# Substitutions in a minibinder against a molybdate transport system regulatory protein

The target was the molybdate transport system regulatory protein from Cyclobacteriaceae, possibly a single domain of it.

Target sequence: MANKTLKIKCWIEVDESRFFGPGRAELLELIDTQGSVSKASKTMGMSYKKAWDMVTDLNTRSPEPFVLLQKGGSKGGSAELTEFGRKFLKQFQELERKLRIIAKEGEGLMAKL

Starting binder sequence: EEDEEDEKKRKKAKIYLEIEVKIKKDEDEKEDDEDDEDDKIERIFYRIYKEFAKYAKKVAIAFEKELGIPIVFVASFKFDERDDDDD

Nothing here was measured in the lab; all structures and binding effects are computational predictions.

## Glu18 to Asn

The starting design served as the first baseline. In its strand, Glu18 made a backbone hydrogen bond with target Lys9 and lay against target Trp11. With Asn there, predicted binding was about the same. The binder shifted: position 18 had no consistent contact, Lys14 and Tyr16 lost their backbone pairing, and binder Val72 paired with target Glu13. The new contacts may have offset the losses. The substitution was not kept.

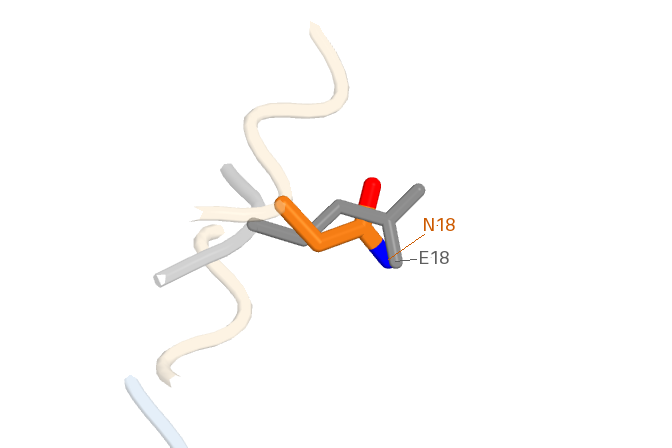
Glu18 to Asn, with the old binder laid onto the new pose, the old side chain gray and the new one orange; target residues, blue in close-ups, are too distant to appear here. Dashes in these pictures mark polar contacts in a single prediction; the text goes by what most predictions agree on, which may be fewer bonds.

## Glu37 to Asp and Lys40 to Ile

On the binder helix, Glu37 formed a salt bridge with target Lys4, and Lys40 touched target Leu113. The pair was predicted to be tolerated, leaving the baseline unchanged. Ile40 still met Leu113, but the shorter Asp37 lost its hold on Lys4, suggesting that this salt bridge was dispensable.

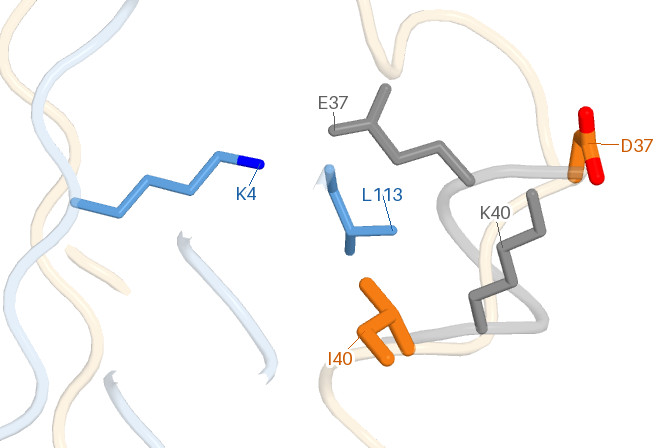
Glu37 to Asp and Lys40 to Ile, with target Lys4 and Leu113.

## Ala13 to His and Ile15 to Val

Early in the binder strand, Ala13 grazed target Ile12, Glu13 and Val14, while Ile15 rested against Ile12. This variant came out behind in the prediction and was dropped. Val15 still reached Ile12 and His13 made only marginal contact, while binder Tyr16 lost its hydrogen bond to target Glu13. Valine may have filled the space less well, or histidine may have fitted awkwardly; their effects could not be separated.

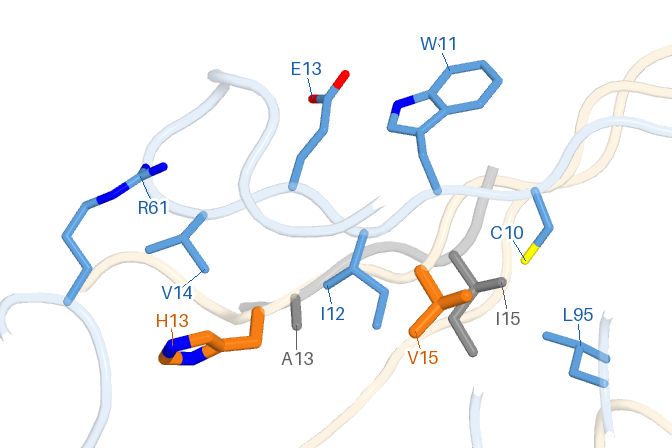
Ala13 to His and Ile15 to Val, with target residues including Ile12, Glu13 and Val14.

## Tyr16 to Leu and Ile48 to Ala

Tyr16, on the binder strand, paired with the backbone of target Trp11, lay across Trp11 and Glu13, and hydrogen-bonded to Glu13. Ile48, on the binder helix, met target Ile102 and Gly106. Predicted binding was weaker, so the baseline stayed. No reliable bound arrangement emerged, which left no new contacts to interpret. Removing bulk from both strand and helix may have cost too much packing.

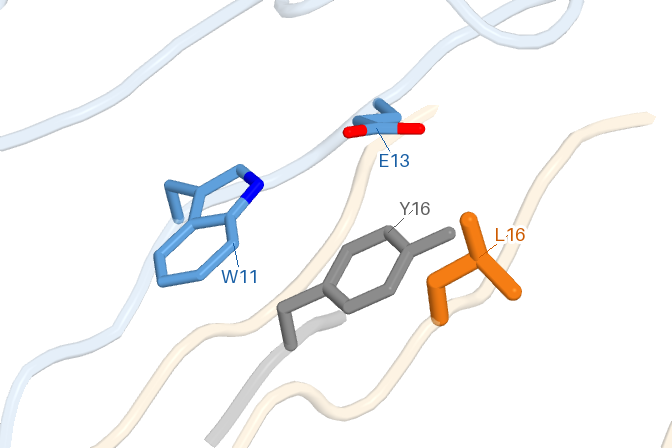
Tyr16 to Leu, with the variant laid onto the earlier design's pose beside target Trp11 and Glu13.

## Ile48 to Leu

This substitution reshaped the helix side chain facing target Ile102 and Gly106 without changing its size. It came out level in the prediction and was not adopted. Leu48 retained Gly106 but lost Ile102, and binder Phe52 gained contact with target Ile8. A similarly sized hydrophobic residue apparently sufficed here.

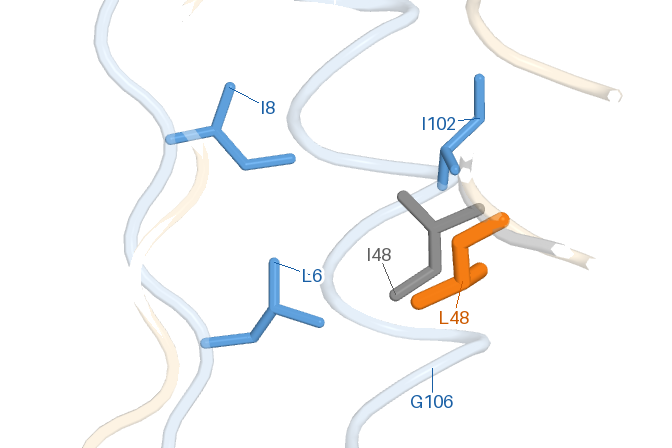
Ile48 to Leu, with target Leu6, Ile8, Ile102 and Gly106.

## Ile23 to Leu and Glu66 to Ile

Binder Ile23 touched target Lys4 from the end of the strand, and binder Glu66, late in the helix, formed a salt bridge with target Lys87. Predicted binding hardly moved, and neither substitution was kept. Leu23 still touched Lys4, while Ile66 lay against target Phe84 and Phe88. Hydrophobic contact may have compensated for the missing charge pair.

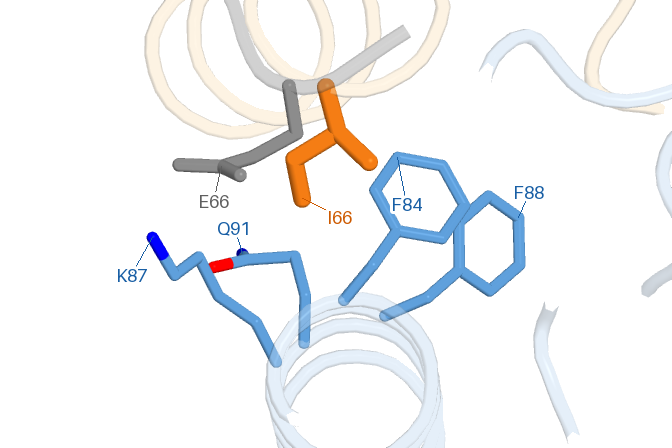
Glu66 to Ile, with target Phe84, Lys87, Phe88 and Gln91.

## Lys12 to Leu

In the loop before the binder strand, Lys12 only brushed target Glu13, Val14 and Asp15. Leucine was predicted to be tolerated but did not displace the baseline. Leu12 made a backbone hydrogen bond with Asp15, while binder Tyr16 and Lys24 lost hydrogen bonding to target Glu13 and Asn3, respectively. These changes may have cancelled out.

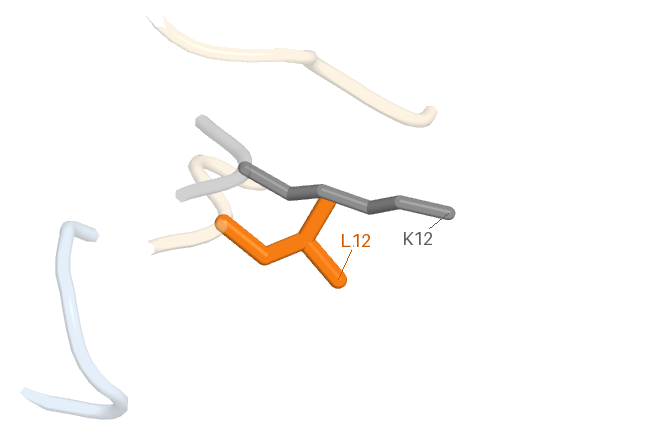
Lys12 to Leu, with no target residue near enough to be drawn.

## Lys11 to Ile and Lys12 to Arg

In the same binder loop, Lys11 leaned on target Asp15, and Lys12 was only loosely engaged. The variant finished even with the baseline in the prediction and was set aside. Ile11 reached target Val14, Ser62 and Pro63, whereas Arg12 stayed peripheral. Farther away, binder Leu67 and Ile69 gained contacts with the target helix, but binder Glu66 lost its salt bridge, possibly an even trade.

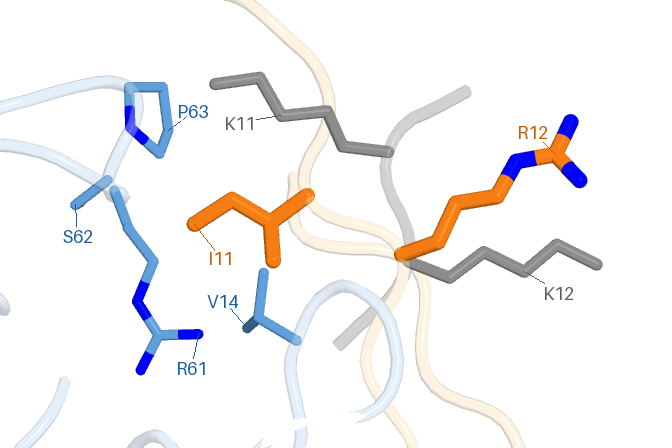
Lys11 to Ile and Lys12 to Arg, with the old binder laid onto the new pose near target Val14, Arg61, Ser62 and Pro63.

## Ile19 to Tyr and Lys24 to Thr

Ile19 on the binder strand sat against target Leu6 and Ile8, and Lys24 in the following loop hydrogen-bonded to the backbone of target Asn3. Predicted binding was similar, and the baseline was retained. Neither new residue held a consistent contact. The binder moved, losing backbone pairing at Lys14 and Tyr16 while gaining contacts through Leu67, Ile69 and Ile71. Tyrosine may have been too bulky for the original arrangement, though it was not tested alone.

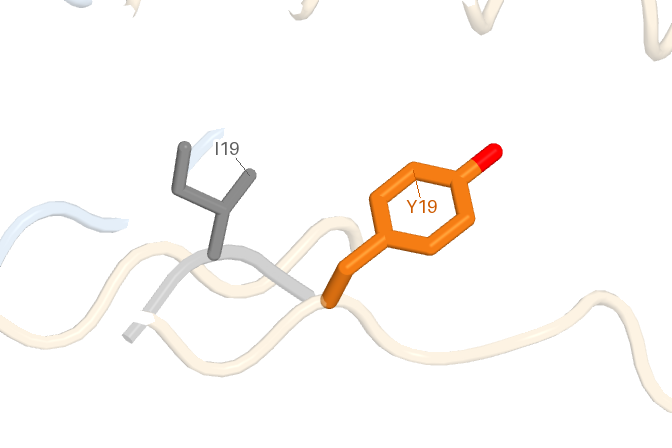
Ile19 to Tyr, with the old binder laid onto the new pose and no target residue close enough to show.

## Tyr16 to Leu and Arg47 to Glu

Binder Tyr16 covered target Trp11 and Glu13, and Arg47 on the binder helix touched target Leu109. Together the substitutions were predicted to be tolerated, though they were not carried forward. Leu16 preserved the backbone pairing and packing without the hydrogen bond to Glu13, and Glu47 disengaged. This pointed to Ile48 to Ala as the likelier cause of the earlier setback involving Leu16, although no variant isolated it.

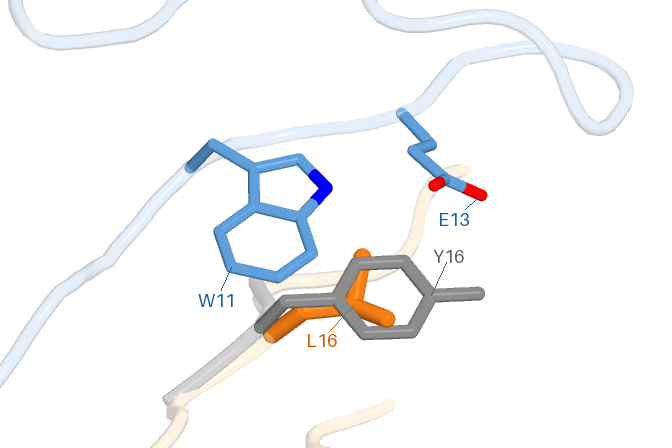
Tyr16 to Leu, with target Trp11 and Glu13.

## Glu29 to Ala

Glu29 lay in a binder loop, just within reach of target Asn3. Trimming it made no real difference to predicted binding, so the baseline stood. Ala29 had no lasting target contact, consistent with a position that contributed little.

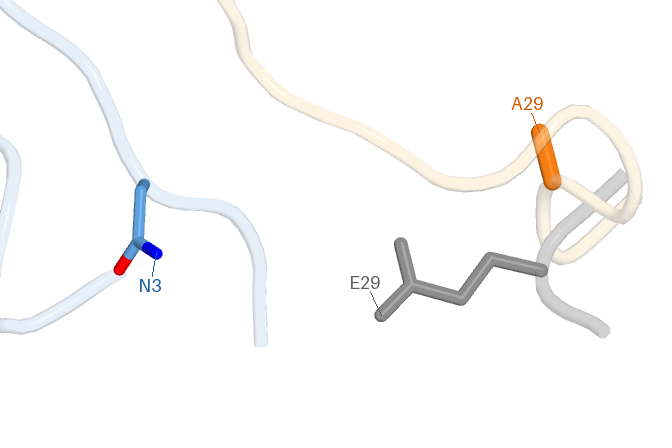
Glu29 to Ala, with target Asn3.

## Phe52 to Leu

From the binder helix, Phe52 pressed against target Leu95 and Leu99. The leucine variant came out neither ahead nor behind in the prediction and was not kept. Leu52 touched target Leu99 and Ile102; binder Phe45 gained target Met110, while binder Leu17 lost target Ile8. Packing seemed to have been redistributed without net benefit.

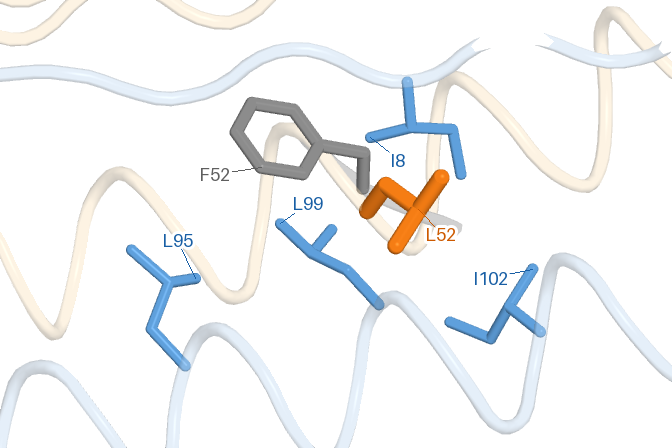
Phe52 to Leu, with target Ile8, Leu95, Leu99 and Ile102.

## Tyr16 to Phe

This substitution removed the hydroxyl from binder Tyr16, which hydrogen-bonded to target Glu13. Predicted binding was essentially unchanged, as was the baseline. Phe16 kept the backbone pairing with target Trp11 and still lay across Trp11 and Glu13, so the side-chain hydrogen bond probably added little.

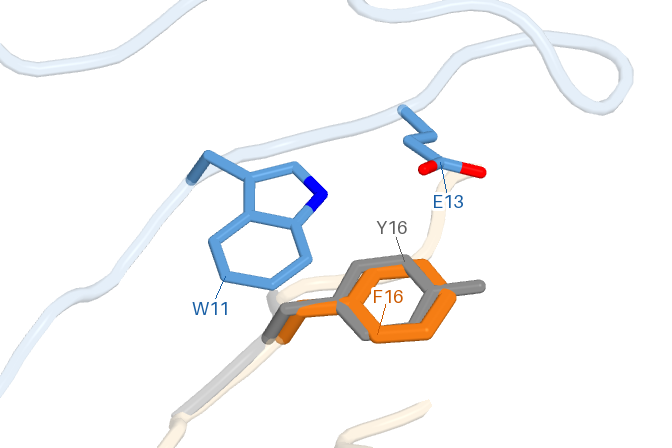
Tyr16 to Phe, with target Trp11 and Glu13.

## Val21 to Ile and Arg47 to Lys

Val21 on the binder strand contacted target Met110, and Arg47 on the helix contacted target Leu109. The prediction put this variant on a par with the baseline, which stayed. Both new residues kept those partners, as might be expected from such similar side chains.

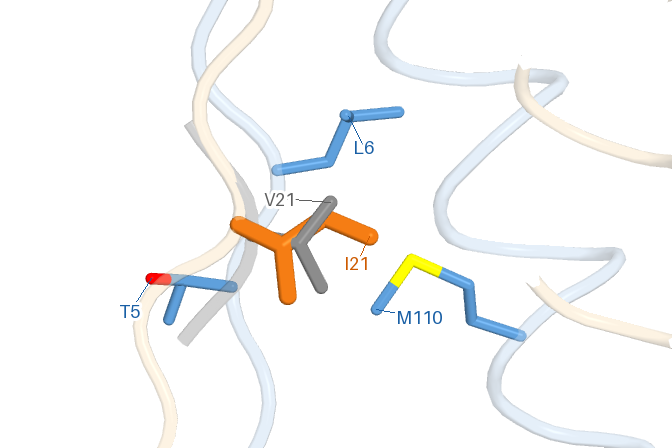
Val21 to Ile, with target Thr5, Leu6 and Met110.

## Tyr16 to Lys and Lys40 to Arg

Binder Tyr16 lay over target Trp11 and Glu13, and binder Lys40 against target Leu113. These substitutions were predicted to be tolerated and were not retained. Lys16 preserved the pairing and packing and formed a salt bridge with Glu13, while Arg40 still met Leu113. Charge pairs compete with water, which may explain why this one brought no apparent gain.

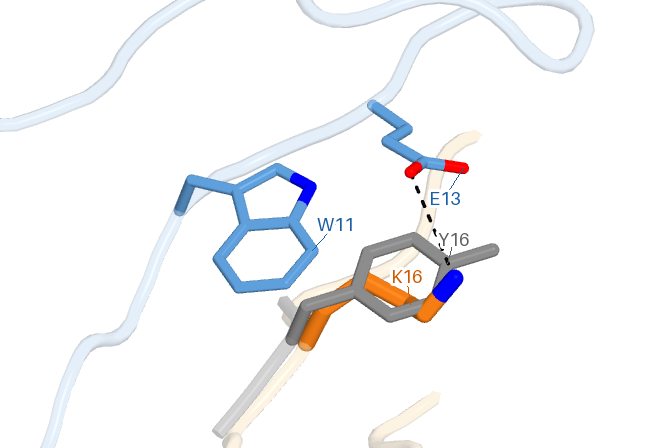
Tyr16 to Lys, with target Trp11 and Glu13.

## Phe52 to Ala

Here the binder helix's aromatic side chain against target Leu95 and Leu99 was cut back to a methyl group. Predicted binding was much stronger, and this variant became the baseline.

Ala52 itself only skimmed target Ile8, Leu99 and Ile102. The new contacts arose elsewhere: binder Ile15 reached target Cys10, binder Val21 reached target Leu6, and binder Glu37 reached target Leu113. A plausible reading is that phenylalanine had propped the surfaces apart, and that removing it let the strand and helix settle closer. Leucine, which had been neutral, was presumably still too large. A side chain can touch the target and yet limit the fit around it.

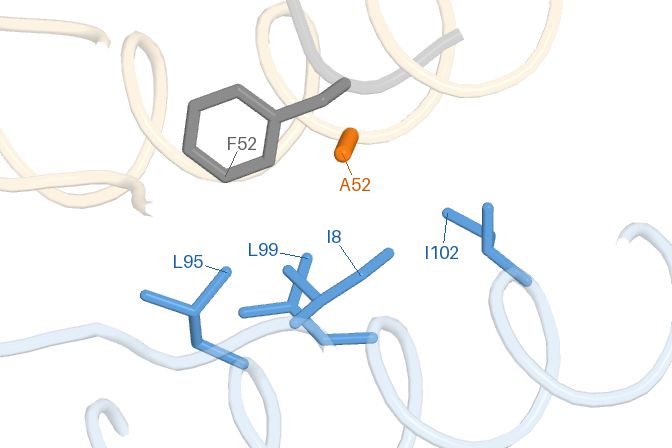
Phe52 to Ala, with target Ile8, Leu95, Leu99 and Ile102.

## Glu20 to Asp and Val59 to Tyr

In the baseline carrying Ala52, strand residue Glu20 paired with the backbone of target Lys7, and helix residue Val59 touched target Leu95. The variant came out ahead in the prediction, and both substitutions joined the baseline.

Asp20 kept the same backbone bond, while Tyr59 spread across target Gln91, Glu94 and Leu95. Binder Glu66 gained contact with target Phe88 and lost a hydrogen bond to Gln91. The ring's wider coverage of the target helix could explain the gain, but neither substitution was tested alone, so the credit belongs to the pair.

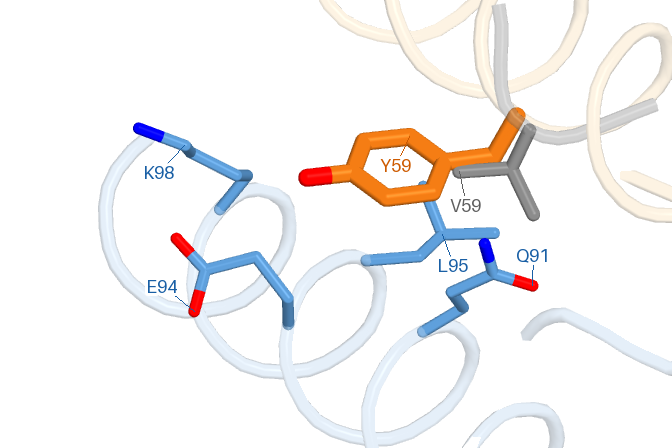
Val59 to Tyr, with target Gln91, Glu94, Leu95 and Lys98.

## Glu37 to Gln

On the updated baseline's helix, Glu37 formed a salt bridge with target Lys4 and touched target Leu113. Removing its charge left predicted binding about the same, and Glu37 stayed. Gln37 held on to Leu113 without the salt bridge, again suggesting that the charge pair mattered little.

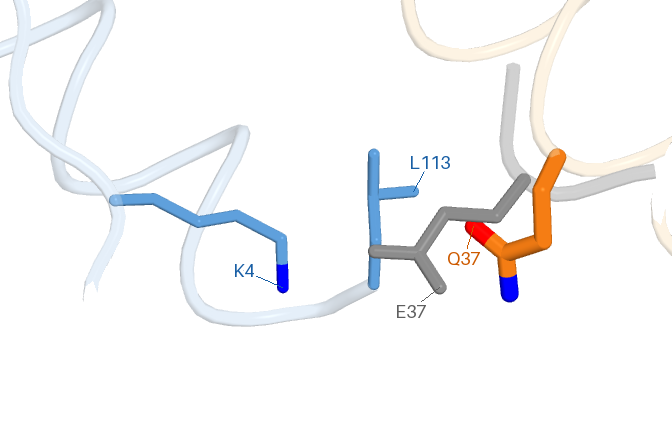
Glu37 to Gln, with target Lys4 and Leu113.

## Glu18 to His and Lys24 to Thr

Binder strand residue Glu18 paired with target Lys9 and lay against target Trp11, while binder loop residue Lys24 paired with and rested on target Asn3. The variant was predicted to be tolerated, with no advantage, and was not adopted. His18 reproduced the glutamate's contacts, and Thr24 kept the backbone bond. Since Thr24 fitted here, Tyr19 looked the more likely cause of the shift seen when those two were combined.

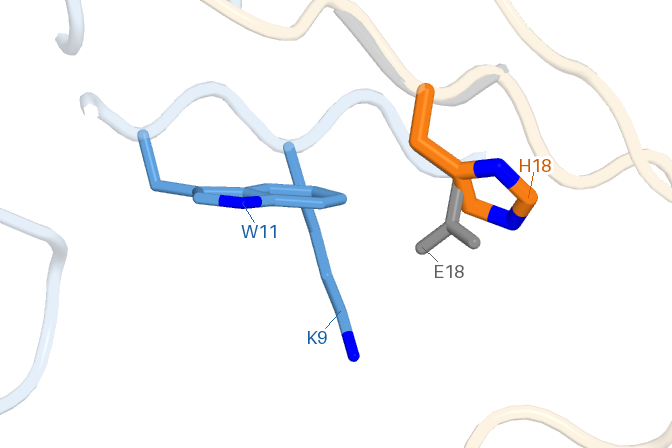
Glu18 to His, with target Lys9 and Trp11.

## The resulting design and what the predictions favor

The best design carried Glu20 to Asp, Phe52 to Ala and Val59 to Tyr. Its predicted binding was much stronger than that of the starting design, and its interface was modelled with confidence.

Final binder sequence: EEDEEDEKKRKKAKIYLEIDVKIKKDEDEKEDDEDDEDDKIERIFYRIYKEAAKYAKKYAIAFEKELGIPIVFVASFKFDERDDDDD

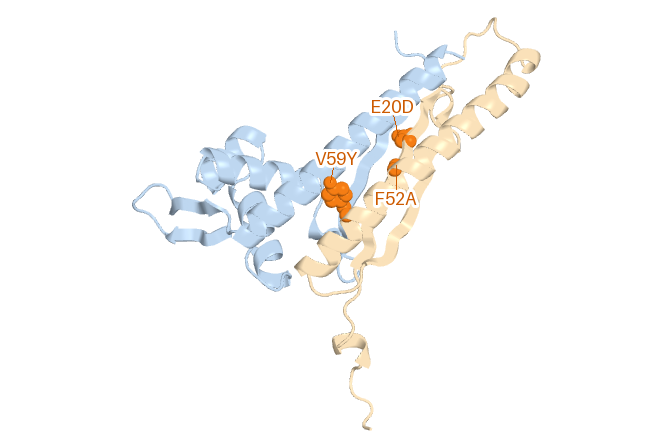
The whole final complex, with the target pale blue, the binder pale orange and the side chains that differ from the start as orange spheres.

The predictions favor a binder whose residues 12 to 24 pair backbone to backbone along target residues 15 to 3. Aliphatic side chains at binder positions 15, 17, 19 and 21 suit the nonpolar surface of target Leu6, Ile8, Cys10, Ile12, Leu99 and Met110. Binder position 16 is permissive, accepting Tyr, Phe, Leu or Lys, and either Glu or His at 18 preserves the pairing.

On the binder helix, they favor hydrophobic bulk at Ile44 and Ile48, facing the target stretch from Ile102 to Leu113, and at Phe63 and Leu67, around target Phe88. Between these patches, the clearest preference is for a small residue, alanine, at binder position 52. Tyrosine at 59 is favored in combination with Asp20.

The predictions argue against restoring bulk at 52, combining His13 with Val15, and probably shrinking Ile48 to alanine. Binder Asn18 and Tyr19 deserve caution, since variants containing them lost part of the strand pairing even though predicted binding held. Adding or removing peripheral salt bridges changed little; what this target appears to reward is an intact paired strand and side chains sized to let the hydrophobic surfaces fit closely.